# An antibody Fv against the flagellar assembly factor FliW

An arginine projects from a short helix of FliW, a flagellar assembly factor from Eubacteriales, in a site otherwise rich in acidic residues. Here an antibody Fv is mutated against that site. No binder is made or tested: all structures and binding effects are predictions.

Target: MISLQSLDDETLSFILMNPFRIFPDYTPEISGQDLRELGAESPDDISYYVVSTIRETVAGSTVNLKAPLAVNALNRRAKQIILDQPEYTFRHALGSTNRKEGE

Starting Fv: VH: EVQLVQSGAEVKKPGDSLKISCKGSGYSLTNDMIGWVRQKPGKGLEWMGIIFTRYSRTRYSPSSLGQVSISVDKSISTAYLQWSSLKASDTAMYYCARRDISSSYGGSAAALLYWGQGTLVTVSS VL: QSVLTQPPSVSAAPGQKVTISCSGSNSNINLLGFSWYQQLPETAPKLLIYEDNQRPSGIPDRFSGSKSGTSATLGITGLQTGDEADYYCGTQPENRPRIVFGTGTKVTVL

Co-folded model of the target and the binder:
Amino acid sequence: MISLQSLDDETLSFILMNPFRIFPDYTPEISGQDLRELGAESPDDISYYVVSTIRETVAGSTVNLKAPLAVNALNRRAKQIILDQPEYTFRHALGSTNRKEGE
Amino acid sequence: EVQLVQSGAEVKKPGDSLKISCKGSGYSLTNDMIGWVRQKPGKGLEWMGIIFTRYSRTRYSPSSLGQVSISVDKSISTAYLQWSSLKASDTAMYYCARRDISSSYGGSAAALLYWGQGTLVTVSS
Amino acid sequence: QSVLTQPPSVSAAPGQKVTISCSGSNSNINLLGFSWYQQLPETAPKLLIYEDNQRPSGIPDRFSGSKSGTSATLGITGLQTGDEADYYCGTQPENRPRIVFGTGTKVTVL
């Protein structure tokens, strides 16, 4: 987890997060072009990070599920990619996930 | 009680097709993940892939990609593992497994609480 | 592909303690959230430990887990003949949507 603090707004920070700990069904599908640009032989070599915008309250905080940072763990190349999957959005509200699983 | 019941053992020849099943039962299953794990004779556990049922998205291990197909029929809470052309090296025990959906952690996929009994697939000429 | 290395076997007398290590073989894997499984002969694996040190309901506290860096350890105290089995660690490599299992450890009760 990497944290960045906004210099213009003391209540605003950006955090790189592990999306699979927060959203275990997150299933990013990297394109063949993005995979080649990262120098990876397999999607299995790619690690994903997502940017969260953290406000004073959870209700104002969001996470970018649509455009993860993709990293080739073997050669350290990185690229922010845009997923073609319509279920993911650029500003997913963190405070909207209060529903228990299985309901 | 949550249960995963797999289809019975199979004896096949190289080149045969095969589809094995894993049926979930118990309390309301709005589960979002079913994984497949194989164990070749005398060997350890090997993750093959998973399907997330919300959007029917799959992830395969490098050794499984292009070799098998994972699918789900949500209306009957059943996941499938399918081969179009079996090889002798596909001889193994195949397990389906699910993570603990009651966990408040947001869940590690490696926390597989529920396991099927296994389906033995024997492929011999 | 990432490999979690375990000793092939460990053994001890009944009542004794055994520990099983599990370590990543690829230094660029940041491993978080280890699980441990027991596989008795001819049975499906059973979850013993999740998230490094948590026990599912029904698992006795003589089974314990810990983590240090990219390595995890399963401890079994008060060893019983019914503990003779294969044990596997498992994890999800950080920031990846996959599972990795360890190479497996056979526990023999002497």

Binder residues are marked HC (heavy chain) or LC (light chain), and unmarked residues are the target's. Numbering is sequential along each chain. Each mutant is built on and compared with the working design, the best so far.

## CDR-H2 and CDR-H1

Following R to H at HC position 57, the complex is predicted to be less stable. The arginine lies against T27 and Q85 and forms salt bridges with E29 and E87. The mutant cannot be placed reliably, plausibly because histidine is shorter and mostly uncharged. The starting Fv remains the working design.

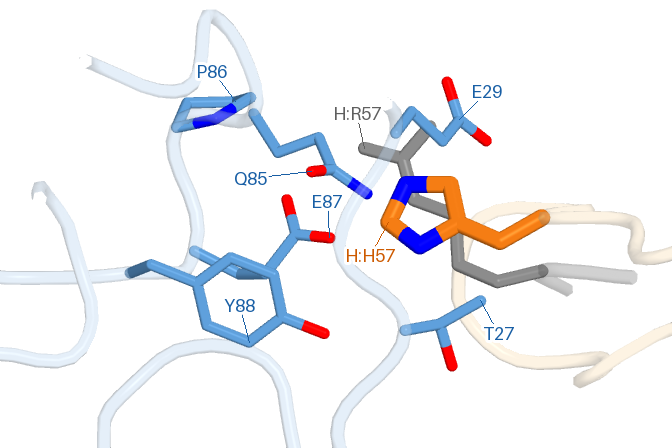
R to H at HC position 57 near T27, E29, Q85 and E87, with the old side chain gray, the new orange and target residues blue. In every panel, a dashed line is a polar contact in that particular model; the text goes by what most predictions agree on, which may be fewer bonds.

Following F to L at HC position 52, the complex shows impaired binding in the prediction. The ring rests on P24, D25 and T27, whereas the leucine mutant has no dependable placement. Its branched shape may fit poorly here, and it is dropped.

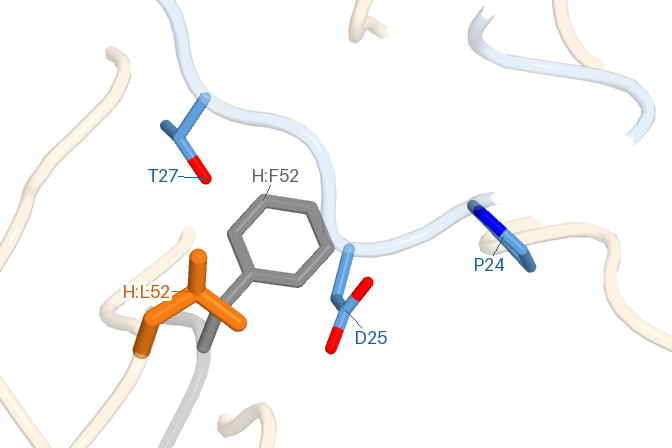
F to L at HC position 52, beside P24, D25 and T27.

Predicted binding after S to P at HC position 28 is about the same. Neither residue holds a contact with FliW, and the loop seems to tolerate proline's rigidity. Serine stays.

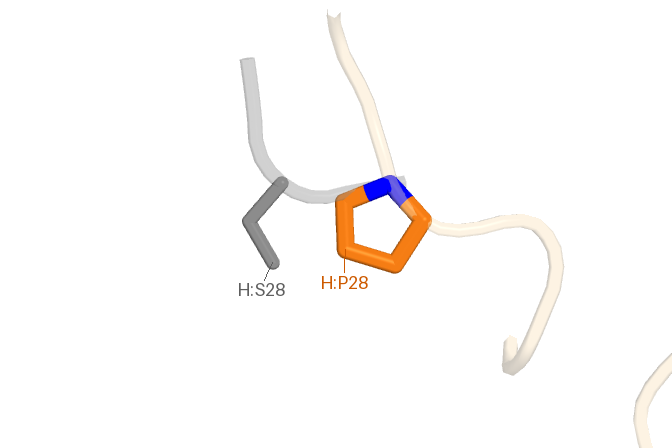
S to P at HC position 28, with the old binder overlaid on the new pose and no target residue nearby.

## CDR-H3 and its neighbors

With S to Y at HC position 103, G to D at HC position 106 and R to T at LC position 96, the predicted call is improved binding. HC position 103 stays out of contact. HC D106 makes a backbone hydrogen bond to R21, which glycine only grazed. LC T96 stays against S47 but loses arginine's hydrogen bond. Meanwhile HC R57 trades T27, E29 and E87 for D25, and LC I29 meets A73. No mutation can be credited alone, and all three enter the working design.

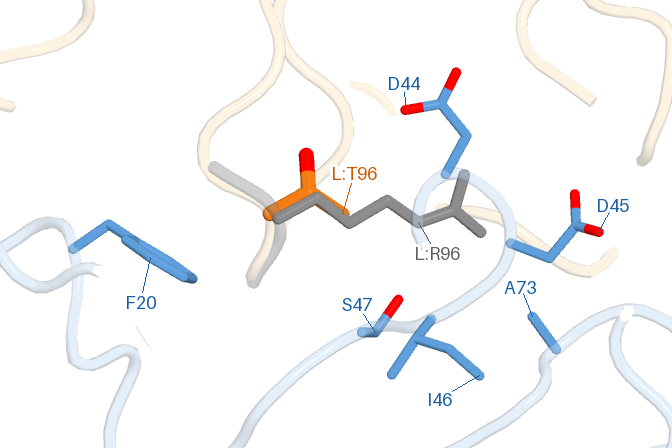
R to T at LC position 96, near F20, D44 and S47.

The short version for Y to F at HC position 105: likely much worse binding. Tyrosine only brushes R21, and phenylalanine makes no lasting contact. The missing hydroxyl may support the loop, but the contacts do not explain so large a loss. Tyrosine stays.

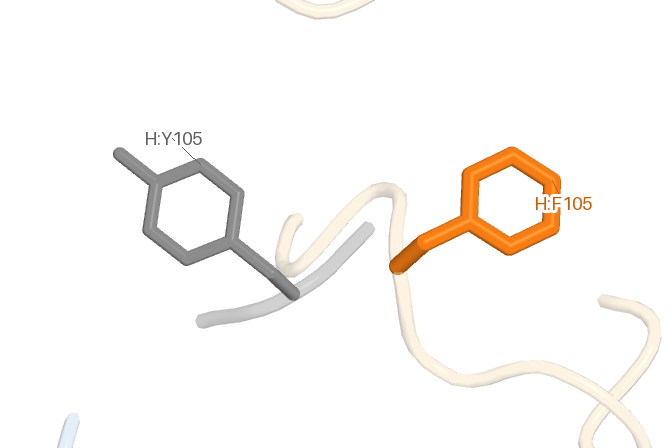
Y to F at HC position 105, with the old binder overlaid on the new pose and no target residue nearby.

Following Y to H at HC position 55, S to G at HC position 104 and L to M at LC position 32, the modelled complex is more stable. None of the outgoing residues holds a contact in the working design. Flexible LC M32 now lies against R21, HC H55 skims D25, and HC G104 stays clear. LC E94 gains a hydrogen bond to N18, and HC R57 returns from D25 to E87. The gain belongs to the set, which becomes the working design.

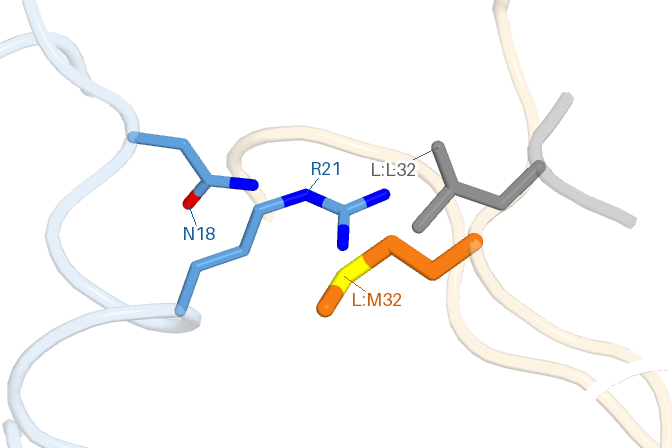
L to M at LC position 32, beside N18 and R21.

Following G to S at HC position 107, A to I at HC position 109 and N to G at LC position 30, the complex shows severely impaired predicted binding. None of the original residues engages FliW consistently, yet the mutant's placement becomes uncertain. Altered loop shape is a possible cause. The set is discarded.

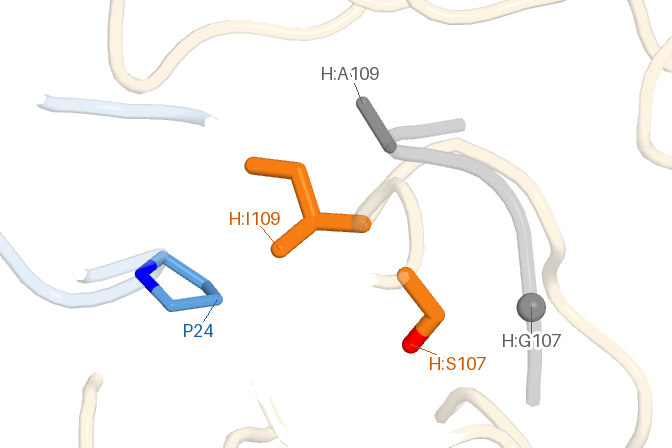
G to S at HC position 107 and A to I at HC position 109, overlaid on the earlier pose near P24.

## The surface from R21 to T27

Computed binding after F to A at HC position 52 is stronger. Alanine gives up the ring's packing with P24 and D25 and only brushes D25 and T27, but the binder shifts. HC M33 reaches D25, HC H55 takes over packing against E87 from HC R57, and that arginine regains its salt bridge with E29. HC R59 loses backbone hydrogen bonds to P24 and Y26. Alanine may leave room for a resettling that leucine, tried in the starting background, does not allow. This mutant becomes the working design.

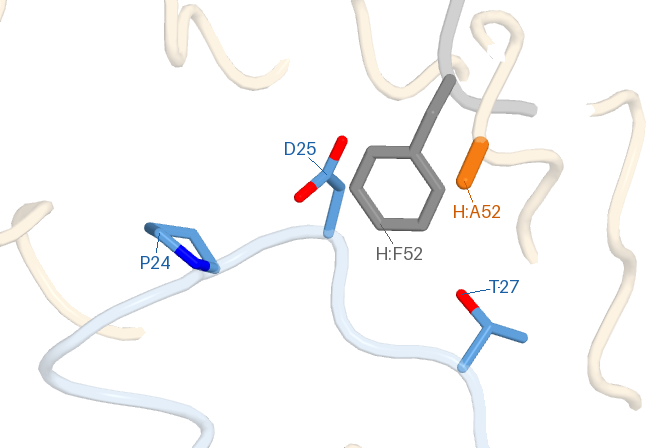
F to A at HC position 52, beside P24, D25 and T27.

With Y to F at HC position 27, R to L at HC position 99 and G to E at LC position 33, the predicted call is greatly weakened binding. LC E33 gains a salt bridge with R21, and LC N95 meets S47. HC position 99 loses its faint touch on P24, while HC position 27 remains out of contact. The contacts leave the loss unexplained, but a new ion pair clearly guarantees nothing. The set is dropped.

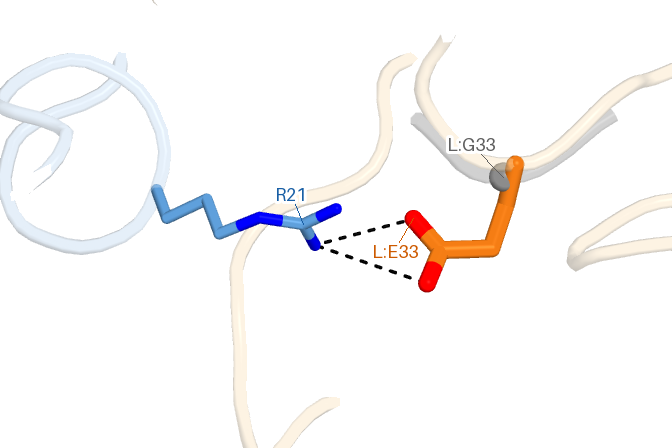
G to E at LC position 33, beside R21.

## CDR-L3 and the surrounding loops

The short version for T to D at LC position 96: likely much worse binding. Threonine sits against S47, while the aspartate mutant finds no reliable placement. A carboxylate may be unwelcome so near D44 and the nonpolar F20. Threonine stays.

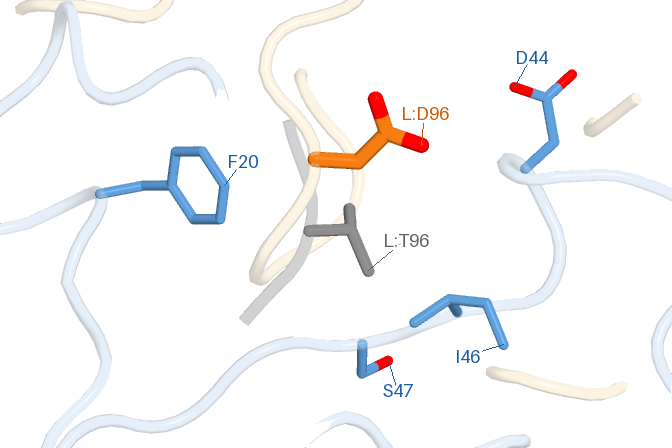
T to D at LC position 96, near F20, D44, I46 and S47.

Following G to S at HC position 107, N to L at LC position 95 and R to Y at LC position 98, the complex is predicted to be far less stable. HC G107 only grazes R21. LC N95, however, nestles against N18 and Y49 and hydrogen-bonds to the Y48 backbone, while LC R98 grips D44 by charge, packing and a hydrogen bond. The mutant cannot be placed with confidence. Losing these polar anchors is a plausible cause, and the set is dropped.

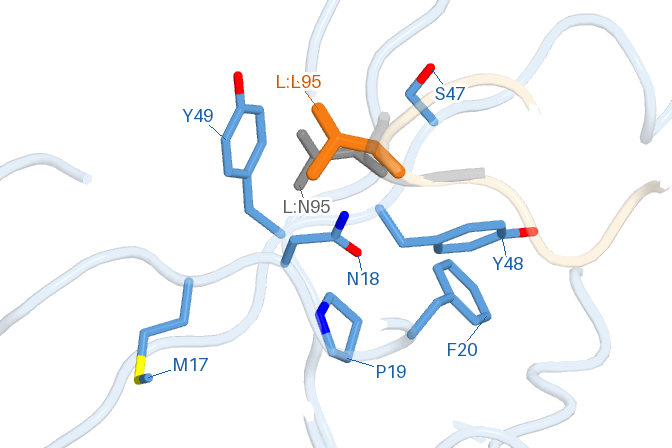
N to L at LC position 95, near N18, S47, Y48 and Y49.

Following M to A at HC position 33, R to S at HC position 99 and T to E at LC position 96, the modelled complex shows severely impaired binding. The old residues respectively cover P24 and D25, brush P24, and meet S47. The mutant's position is uncertain. Lost packing and another acid near D44 could both contribute. None is kept.

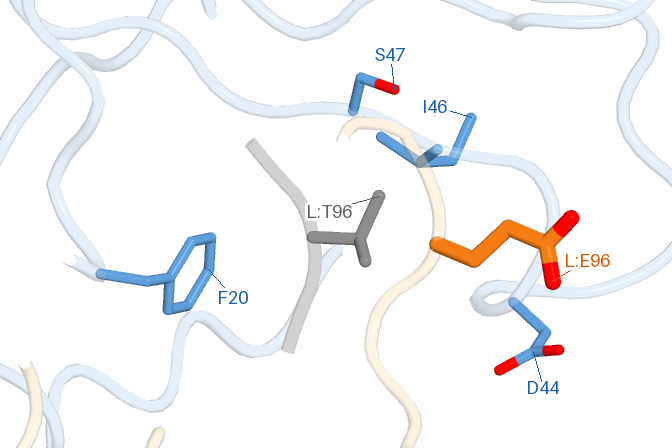
T to E at LC position 96, overlaid on the earlier pose near F20, D44 and S47.

Predicted binding after R to Q at HC position 54, I to W at HC position 101 and R to S at LC position 98 is much weaker. HC Q54 loses the salt bridge with D25, and LC S98 holds D44 by hydrogen bonding alone. HC W101 lies against D25 instead of P24, which HC R99 now meets. Removing positive charges from an acidic site probably hurts, though the tryptophan may share the blame. The set is dropped.

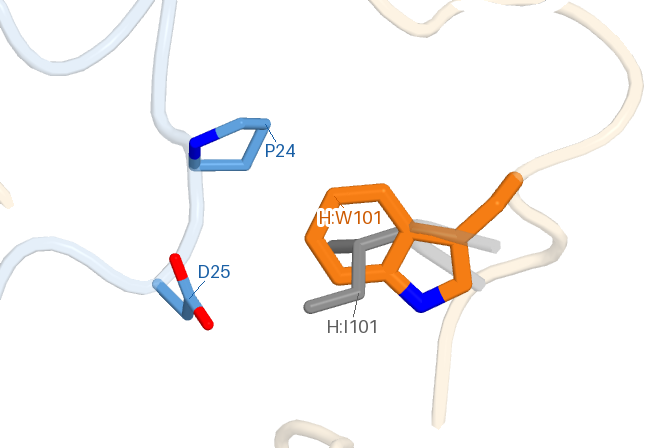
I to W at HC position 101, beside P24 and D25.

With G to A at LC position 33, the predicted call is essentially unchanged binding. Neither residue engages FliW. LC R98 loses its hydrogen bond to the D44 backbone, apparently at little cost. Glycine stays.

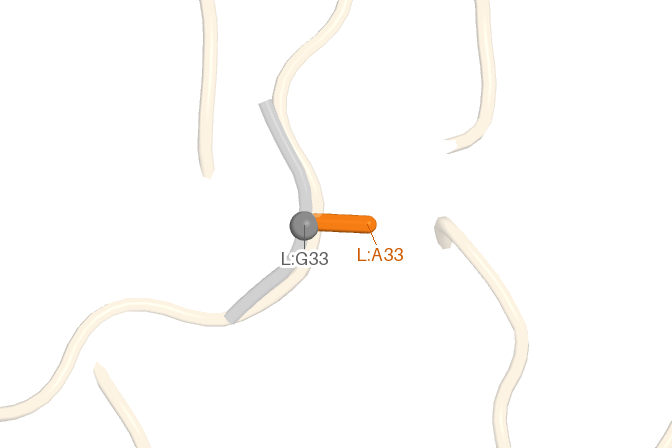
G to A at LC position 33, with no target residue nearby.

The short version for R to H at HC position 54, S to D at HC position 102 and T to W at LC position 96: likely much worse binding. The mutations replace the salt-bridge partner of D25, add an acid at a position without contacts, and put a large ring where threonine meets S47. No trustworthy placement emerges, perhaps through both charge loss and crowding. None is kept.

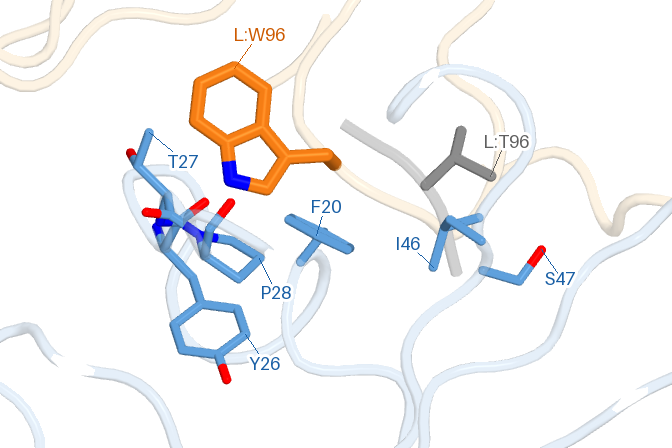
T to W at LC position 96, overlaid on the earlier pose near F20, Y26 and S47.

Following S to E at HC position 102, D to Y at HC position 106 and T to P at LC position 96, the computed complex is far less stable. HC position 102 still makes no contact, HC Y106 leans on R21 where aspartate only skimmed it, and LC P96 meets F20 instead of S47. The binder shifts. LC N95 gains contacts with F20 and S47 but loses its backbone pairing with Y48, plausibly because neighboring proline lacks an amide hydrogen and constrains the loop. HC L65 reaches P43, while HC R59 releases P28 and HC I101 leaves P24. The set is discarded.

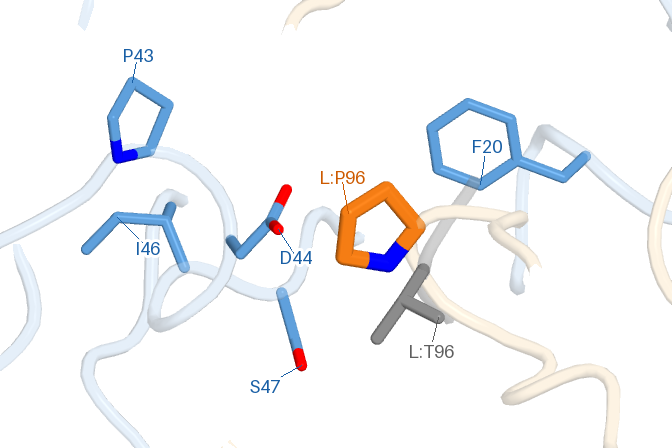
T to P at LC position 96, near F20, P43 and S47.

## The charged edges

Following N to W at HC position 31, E to D at LC position 94 and R to K at LC position 98, the complex shows impaired binding in the prediction. HC W31 exchanges a hydrogen bond to the E101 backbone for packing. LC D94 still holds N18 and R21, and LC K98 keeps the polar bonds to D44 but not the packing. HC R54 also loses its salt bridge with D25. Several small losses may add up, and none of the mutations is kept.

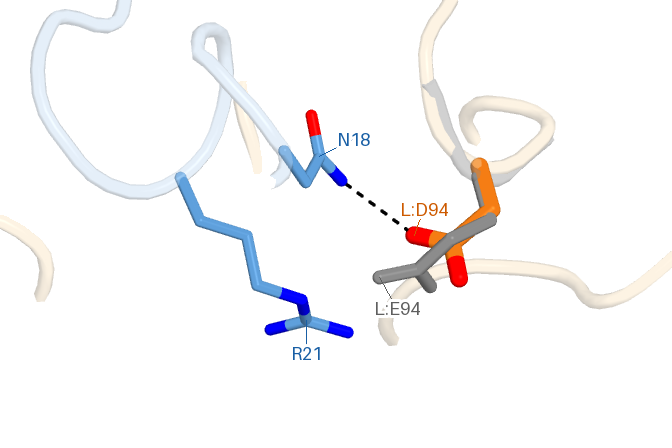
E to D at LC position 94, beside N18 and R21.

Expected binding after Y to R at HC position 27, N to R at HC position 31 and R to T at HC position 57 is weaker. HC position 27 remains out of contact, and HC R31 loses the hydrogen bond to E101. HC T57 hydrogen-bonds to T27 but gives up Q85 and the salt bridges with E29 and E87. As with histidine, the lost reach and charge probably matter. The set is dropped.

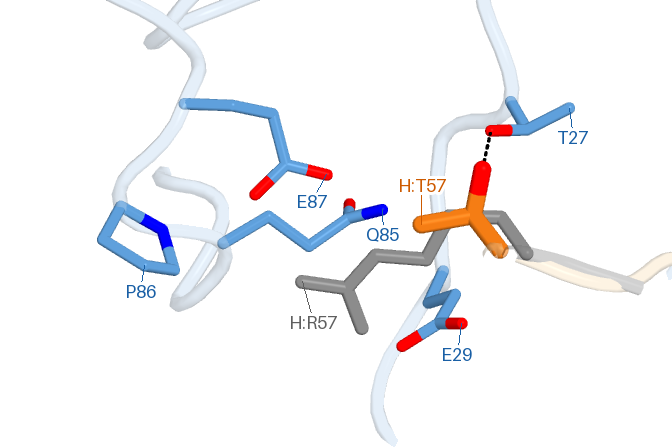
R to T at HC position 57, near T27, E29, Q85 and E87.

## The whole interface

The best design is the mutant that introduces F to A at HC position 52. It also carries HC H55, HC Y103, HC G104, HC D106, LC M32 and LC T96. Its interface is modelled with confidence, and its predicted binding is far better than that of the starting Fv.

Final Fv: VH: EVQLVQSGAEVKKPGDSLKISCKGSGYSLTNDMIGWVRQKPGKGLEWMGIIATRHSRTRYSPSSLGQVSISVDKSISTAYLQWSSLKASDTAMYYCARRDISYGYDGSAAALLYWGQGTLVTVSS VL: QSVLTQPPSVSAAPGQKVTISCSGSNSNINLMGFSWYQQLPETAPKLLIYEDNQRPSGIPDRFSGSKSGTSATLGITGLQTGDEADYYCGTQPENTPRIVFGTGTKVTVL

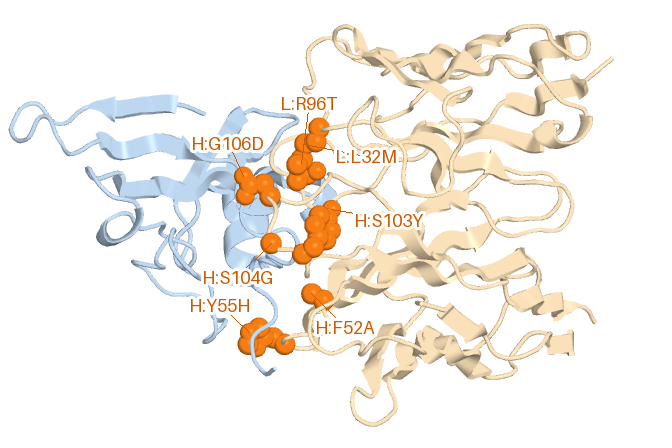
The final complex, with FliW pale blue, the binder pale orange and side chains that differ from the start as orange spheres.

## What FliW wants from a binder

The predictions favor long, positive side chains facing the acidic residues: HC R57 for E29 and E87, HC R54 for D25, and LC R98 for D44. R21 is met by acidic LC E94 and flexible LC M32. HC M33 and HC I101 cover P24, and LC P97 rests on F20. Small polar residues engage the target's backbone, LC N95 at Y48 and HC N31 at E101. Most of these preferences rest on contacts and combined mutations, so they are tentative.

Single mutations support arginine at HC position 57, alanine rather than phenylalanine or leucine at HC position 52, tyrosine at HC position 105, and threonine over aspartate at LC position 96. The predictions discourage acid at that last position and, less certainly, tryptophan or proline. They also caution against replacing the salt-bridging arginines, or assuming that a loop residue with little contact is free to change.